# A minibinder for a Roseofilum HEAT repeat domain-containing protein

Target sequence: MLGYTRHQSPQIRQQVALALGQLAASCPLRSETERIISTLGSLSQDSSPLVREAAMTALGSIQSDQVLPYLQRGLNDAVSDVKKAASLALQHARHSQSPSSKPRSLWENRPGSGGMGE

Starting binder: SSESSEEKIEKALIKVLRALEAIIKAPEDEFDDDIVDLIDRLIKDIDEEGDPPLKKVKKSLKNIKDLIKSAN

Modelled complex:
Amino acid sequence: MLGYTRHQSPQIRQQVALALGQLAASCPLRSETERIISTLGSLSQDSSPLVREAAMTALGSIQSDQVLPYLQRGLNDAVSDVKKAASLALQHARHSQSPSSKPRSLWENRPGSGGMGE
Amino acid sequence: SSESSEEKIEKALIKVLRALEAIIKAPEDEFDDDIVDLIDRLIKDIDEEGDPPLKKVKKSLKNIKDLIKSAN
């Protein structure tokens, strides 16, 4: 019952998570990105699935390898909406991290990189 | 000319970040009025510094304000 000690509405925490993702996705906040990821990481383990889902979406908008452990943990969440949000966020985070090598990883990681051959 | 619009936007967003952290850490009842006032000031700062990356943050801030007011 650890989550019961928070008095704030989960809807407020949900909106905070979304706002944090929007802040981190904004280019001017690069100096604060690690701090935002740490806060979203805590929210990704919130007692409310609404908050965890929002945290996954927000983490997915951030271009940093530091989000990956939280997103990967979300793939195993008990709530299907949270798992779905984590899966979508992982796709977004990985695509955003390949500036000059656009989706060759997707292409290359399919059976038979550059065709068939695997 | 000494401070770009990007730098002004970044300063406004850092203030928003600190406010969001305070909301998460604060007991709900102790900060309702102060947090609402802070959110209103942040929205005003966002409107003055401009756009477009800030529009989504402003929307979230308005939602948070409404939720805080309705929770009491």

All structures here are computed, and each outcome reflects a prediction about the interface rather than a measured affinity.

## The helical face and the loop

The first round, Leu20Phe in the binder's helix 1, is predicted to be harmless but no improvement, so leucine stays. Leucine lies against target Val16, Ala19 and Leu20, and phenylalanine keeps all but Ala19. This greasy patch seems to accept either shape. Binder Asn63 also lets go of target Gln15, at no evident cost.

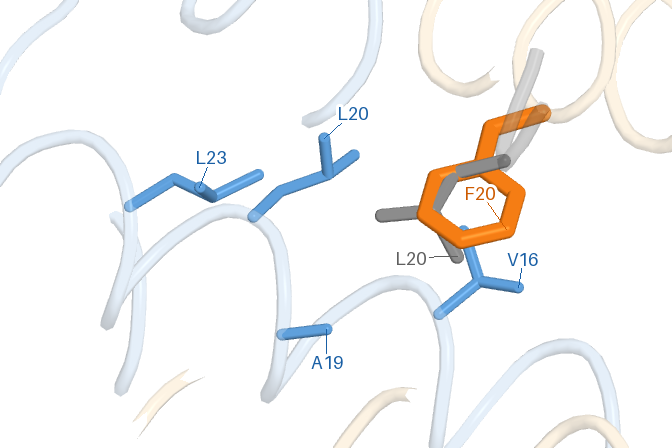
Leu20Phe, with the old side chain in gray, the new one in orange, and target Val16, Ala19, Leu20 and Leu23 in blue. Here and below, any dashes link polar atoms that lie close in one sampled model; the text goes by what most predictions agree on, which may be fewer bonds.

Lys56Gln, in helix 3, leaves the ranking unchanged and is not kept. Both side chains rest against target Gln22, so the positive charge appears dispensable.

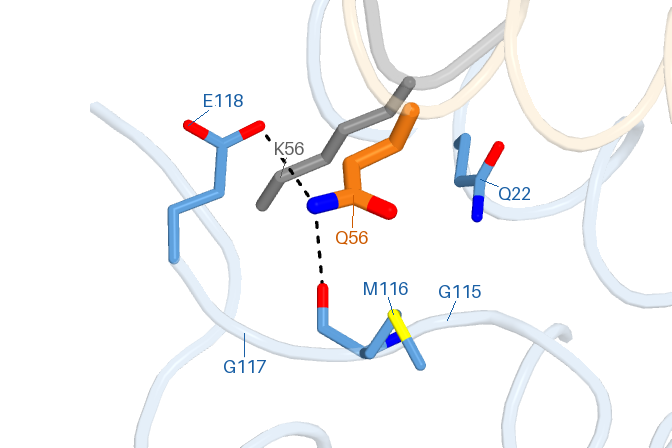
Lys56Gln near target Gln22, with the old binder superposed on the new pose.

In the binder's loop, Glu28Ala has a neutral predicted effect and is set aside. Glutamate leans on target His7, whereas alanine meets Arg6, suggesting that this edge has no strict need for an acid.

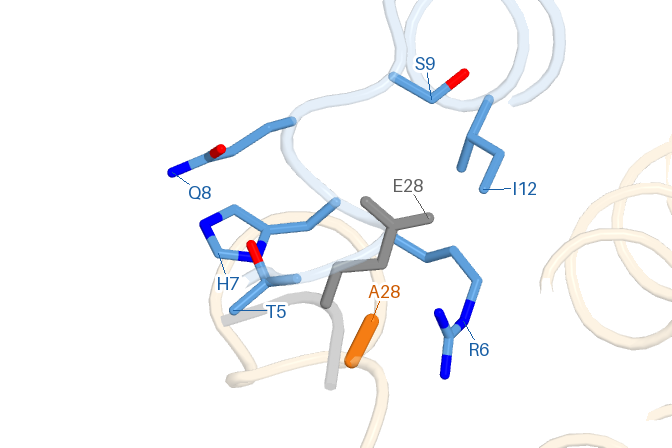
Glu28Ala beside target Arg6, His7 and Gln8.

Leu13Gln, in helix 1, ranks better and gives a new best design so far. Leucine touches target Leu23 and Leu29. Glutamine keeps Leu23 and trades Leu29 for a hydrogen bond to the backbone of target Ser26. A long side chain with a polar tip plausibly suits this spot, where a target helix gives way to a loop with free backbone groups.

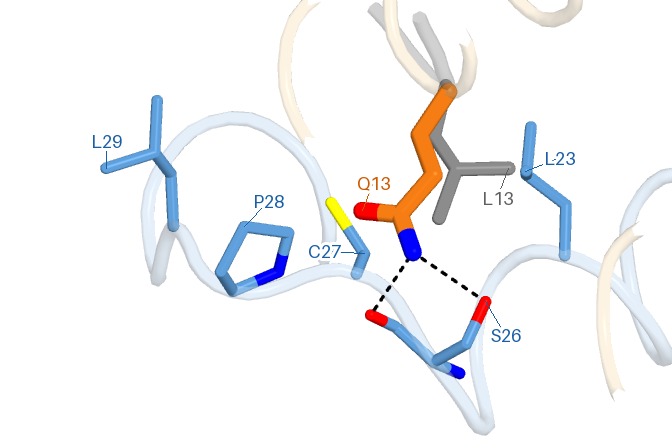
Leu13Gln with target Leu23, Ser26 and Leu29.

## The end of helix 1 and the charged patch

Together, Ile24Tyr, Ala26Leu and Pro27His are predicted to be helpful, and all three join Gln13 in the best design so far. Binder position 24 moves from target Val16 and Leu43 to Thr39, Ser42 and Leu43, a partly polar surface that should suit tyrosine. In the loop, Leu26 gains a backbone hydrogen bond to target Gln8, while His27 only grazes His7 and Gln8. Binder Phe31 also settles against target Ile12. No single substitution can take the credit.

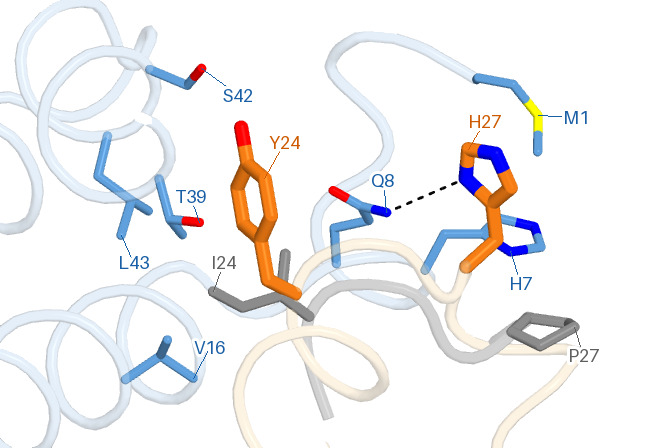
Ile24Tyr and Pro27His with target His7, Gln8, Thr39, Ser42 and Leu43.

Arg18Met with Glu28Tyr and Asn63Val ranks far worse and is dropped. Binder Arg18 forms a salt bridge with target Glu32, despite lying near the like charge of Arg35, and methionine loses that bridge. Val63 still touches target Gln15 but cannot hydrogen-bond to it as asparagine does, while Tyr28 stays on target His7. The lost polar pairings may contribute, though their effects cannot be separated.

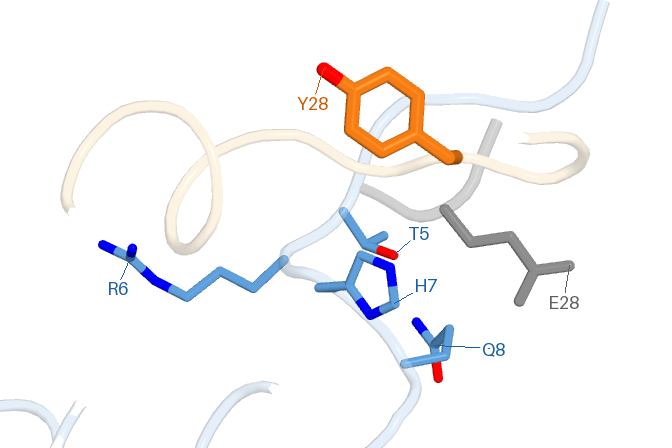
Glu28Tyr near target Arg6, His7 and Gln8.

The predicted effect of Glu21Pro, Tyr24Lys and Val57Met is strongly negative, and none is kept. Binder Glu21 gives up its salt bridge to target Arg35, Lys24 finds no stable partner, and the pose shifts. Met57 retains valine's contacts with target Ala19, Gln22 and Leu23. That points toward helix 1, which proline could also distort by removing a backbone hydrogen-bond donor.

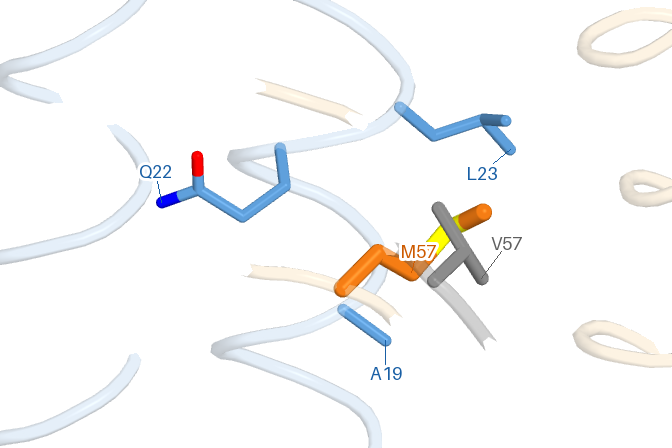
Val57Met against target Ala19, Gln22 and Leu23.

Ile23Ser, Glu28Gln and Asn63Phe are expected to hurt badly and are discarded. The variant cannot be placed reliably on the target, so there are no new contacts to read. Beforehand, binder Ile23 brushes target Ile12 and Val16, Glu28 meets His7, and Asn63 hydrogen-bonds to Gln15. Lost hydrophobic bulk at 23 or crowding at 63 are only possibilities.

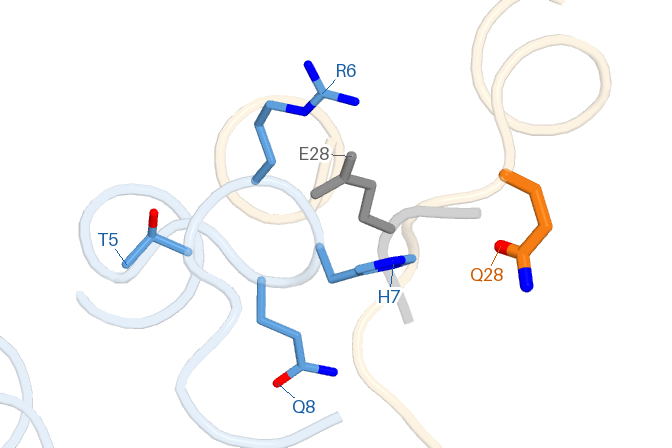
Glu28Gln near target His7 and Gln8, with the variant superposed on the earlier design's pose.

## Helix 3 and the flanks of the interface

Ser60Thr ranks about level with the best design so far, which keeps serine. Serine touches target Ala19 and hydrogen-bonds to Gln15; threonine touches both and bonds to Gln22 instead. A small hydroxyl side chain can apparently use either glutamine.

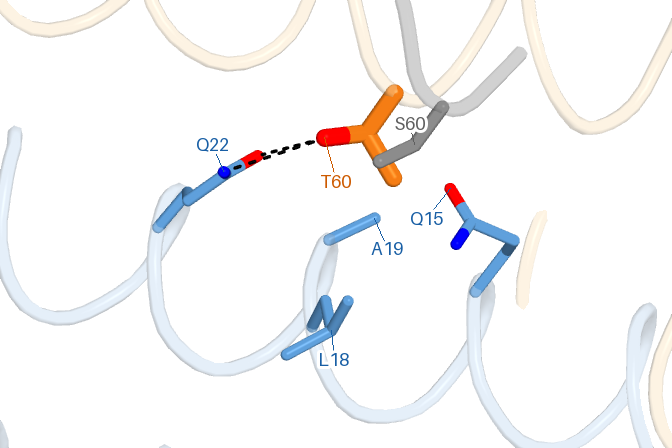
Ser60Thr among target Gln15, Ala19 and Gln22.

Val57His is predicted to be harmful, so valine remains. Histidine keeps target Gln22 and Leu23 but loses Ala19. Nearby, binder Pro53 leaves target Ser26, and binder Ser60 leaves Ala19 and switches from Gln15 to Gln22. A rigid, polar ring probably fits this largely nonpolar site poorly and disturbs how helix 3 sits.

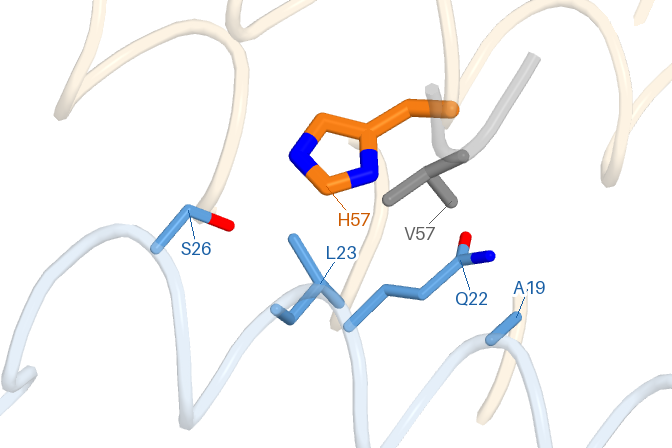
Val57His with target Ala19, Gln22, Leu23 and Ser26.

Tyr24His, Asp29Ser and Pro53Gln together make no appreciable predicted difference and are not adopted. The smaller ring at binder position 24 still covers target Thr39 and Leu43, though not Ser42. Position 29 has no lasting contact either way, and Gln53 meets target Ser26 as proline does.

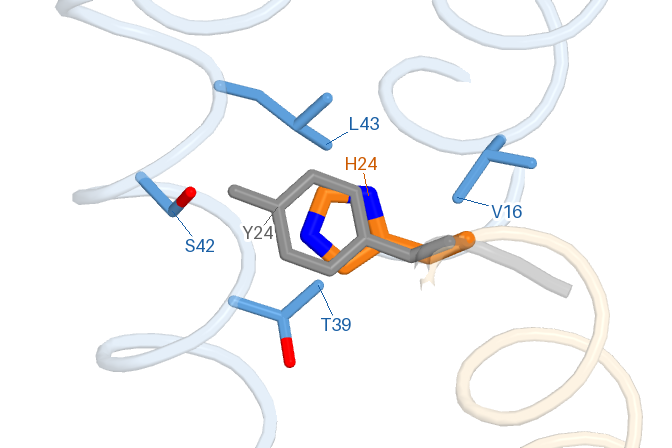
Tyr24His beside target Thr39, Ser42 and Leu43.

Gln13Arg is expected neither to help nor to hurt, and glutamine stays. In the best design so far, Gln13 touches target Leu23 but no longer shows its bond to Ser26. Arginine keeps Leu23 and adds Cys27. The shared long stem and polar end may therefore matter more than one particular hydrogen bond.

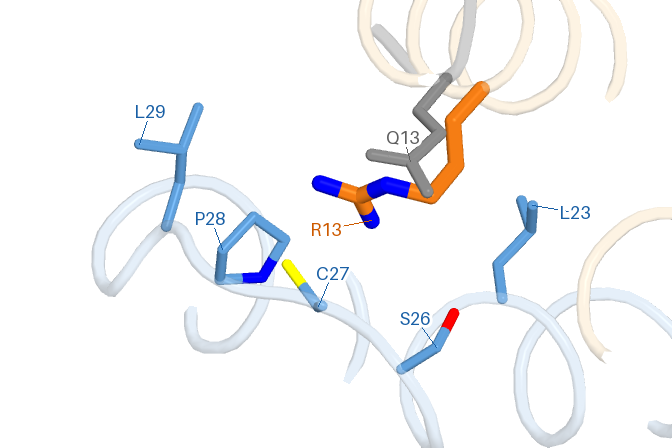
Gln13Arg near target Leu23, Ser26 and Cys27.

## Around target Ile12

Phe31Leu, in the binder's loop, is predicted to be harmless, without earning a place. Phenylalanine sits against target Ile12, which leucine only just reaches, so an aromatic ring seems optional.

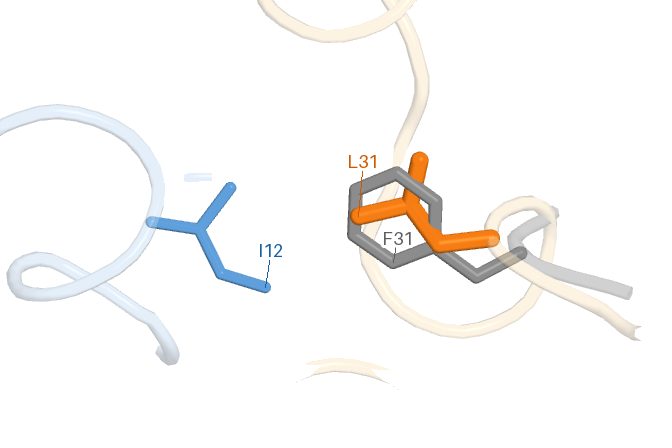
Phe31Leu and target Ile12, with the old binder superposed on the new pose.

Ile68Thr, in helix 3, ranks worse and is left behind. Both residues only skim target Ile12, so the contacts do not explain the result. Isoleucine might instead support the binder's own packing.

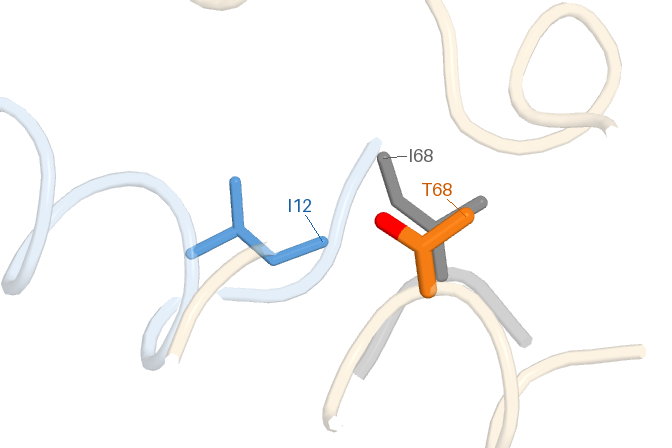
Ile68Thr near target Ile12.

With Phe31Asp the predicted effect is strongly negative, and phenylalanine is retained. Aspartate loses target Ile12 altogether, and new contacts elsewhere, such as binder Tyr24 with target Arg13, do not compensate. Since leucine is tolerated with little contact, the likely problem is putting a charge where a hydrophobic side chain belongs.

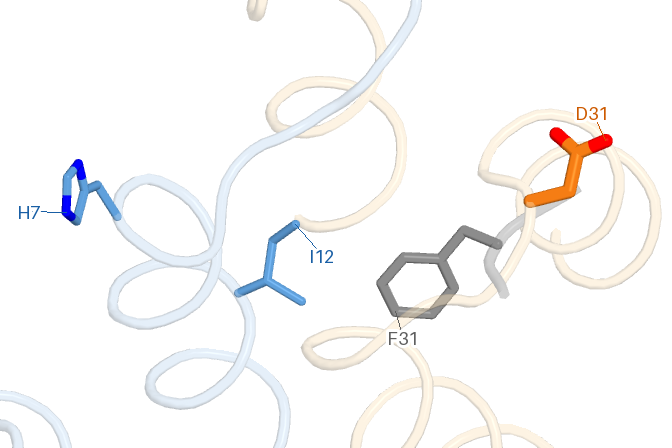
Phe31Asp near target His7 and Ile12.

## Helix 1 and the target surface from Glu32 to Leu43

Leu17Asn, Glu21Lys and Pro53Gln are expected to hurt and are not carried forward. Binder Leu17 spans target Leu23, Glu32 and Ile36, whereas asparagine only grazes Glu32. Lys21 replaces the acidic partner of target Arg35 with a like charge and makes no stable contact. The pose moves, binder Arg18 loses its salt bridge, and Gln53 hardly reaches target Ser26. Gln53 was tolerated in an earlier combination, so the helix 1 substitutions are the likelier cause.

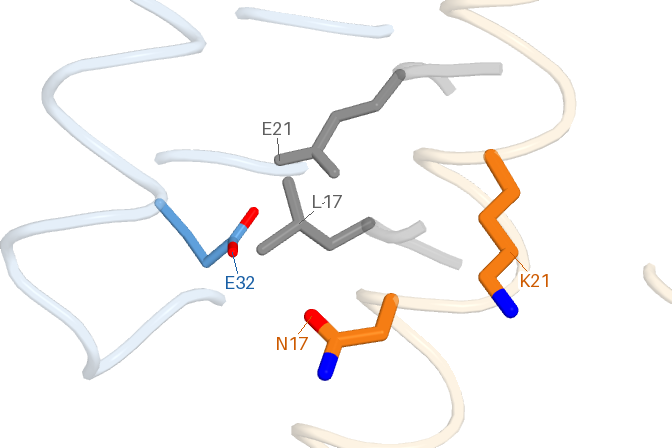
Leu17Asn and Glu21Lys near target Glu32, with the old binder superposed on the new pose.

Arg18Tyr with Glu28Gln and Leu67Lys ranks much worse and is dropped. Binder Tyr18 lies against target Arg35 but cannot form the salt bridge to Glu32, and Gln28 loosens from target His7. Lys67 keeps leucine's contacts with target Gln11 and Ile12, but brings a charge beside a hydrophobic residue. Any of these could contribute.

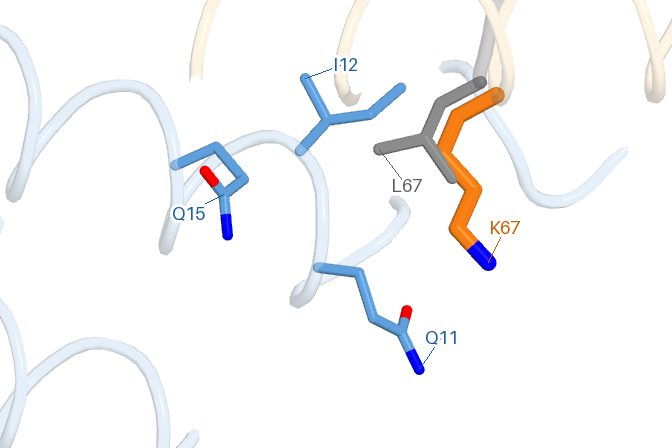
Leu67Lys with target Gln11, Ile12 and Gln15.

The combination of Tyr24Leu, His27Ser and Lys56Pro is predicted to be harmless, and the best design so far stands. Binder Leu24 keeps target Leu43, trades Thr39 and Ser42 for Arg13 and Val16, and makes a backbone hydrogen bond to Gln8. Ser27 bonds to the backbone of target Arg6, and Pro56 rests on target Gln22. The salt bridge from binder Arg18 disappears here too, so it is either offset by these gains or not essential.

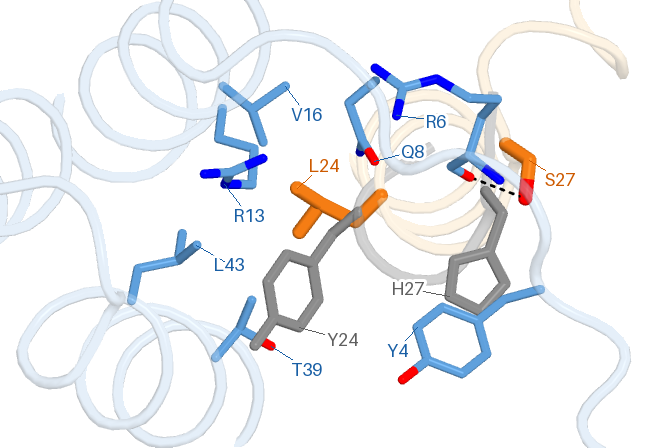
Tyr24Leu and His27Ser with target Arg6, Gln8, Arg13, Val16 and Leu43.

## What the target wants

The overall best design carries Leu13Gln, Ile24Tyr, Ala26Leu and Pro27His. It ranks far better than the start, and its interface is predicted with confidence.

Final binder: SSESSEEKIEKAQIKVLRALEAIYKLHEDEFDDDIVDLIDRLIKDIDEEGDPPLKKVKKSLKNIKDLIKSAN

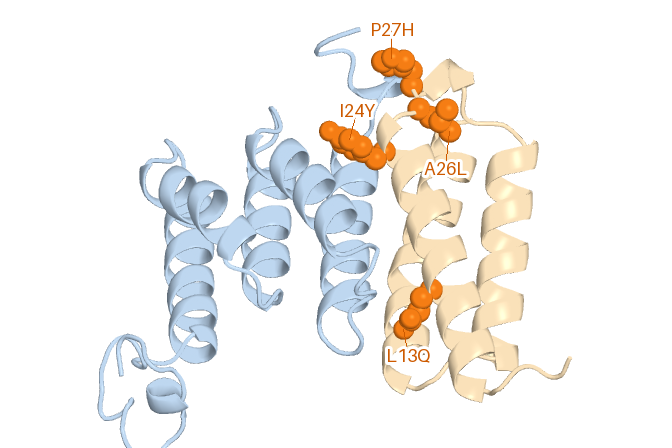
The final complex, with the target in pale blue, the binder in pale orange, and side chains that differ from the start as orange spheres.

The predictions favor a hydrophobic center, with binder Leu17, Leu20, Val57, Ile64 and Leu67 covering target Ile12, Val16, Ala19, Leu20, Leu23 and Ile36. Of these binder positions, only 20 and 57 were tested alone: 20 accepts phenylalanine, while 57 prefers valine to histidine. Beside target Ile12, position 31 does well with phenylalanine or leucine, and 68 prefers isoleucine to threonine.

Around that center, they favor a long, polar-tipped side chain at binder position 13 and a small hydroxyl at 60. Position 24 suits an uncharged residue that reaches target Leu43, with the neighboring backbone near Gln8. Arg18, Glu21 and Asn63, facing target Glu32, Arg35 and Gln15 respectively, are prudent to keep, although they were replaced only in combinations. Positions 28 and 56 show some latitude.

The clearest things to avoid, by these predictions, are aspartate at 31, histidine at 57 and threonine at 68. Less certainly, they also argue against proline or lysine at 21, lysine at 24 or 67, and small polar residues at 17 or 23.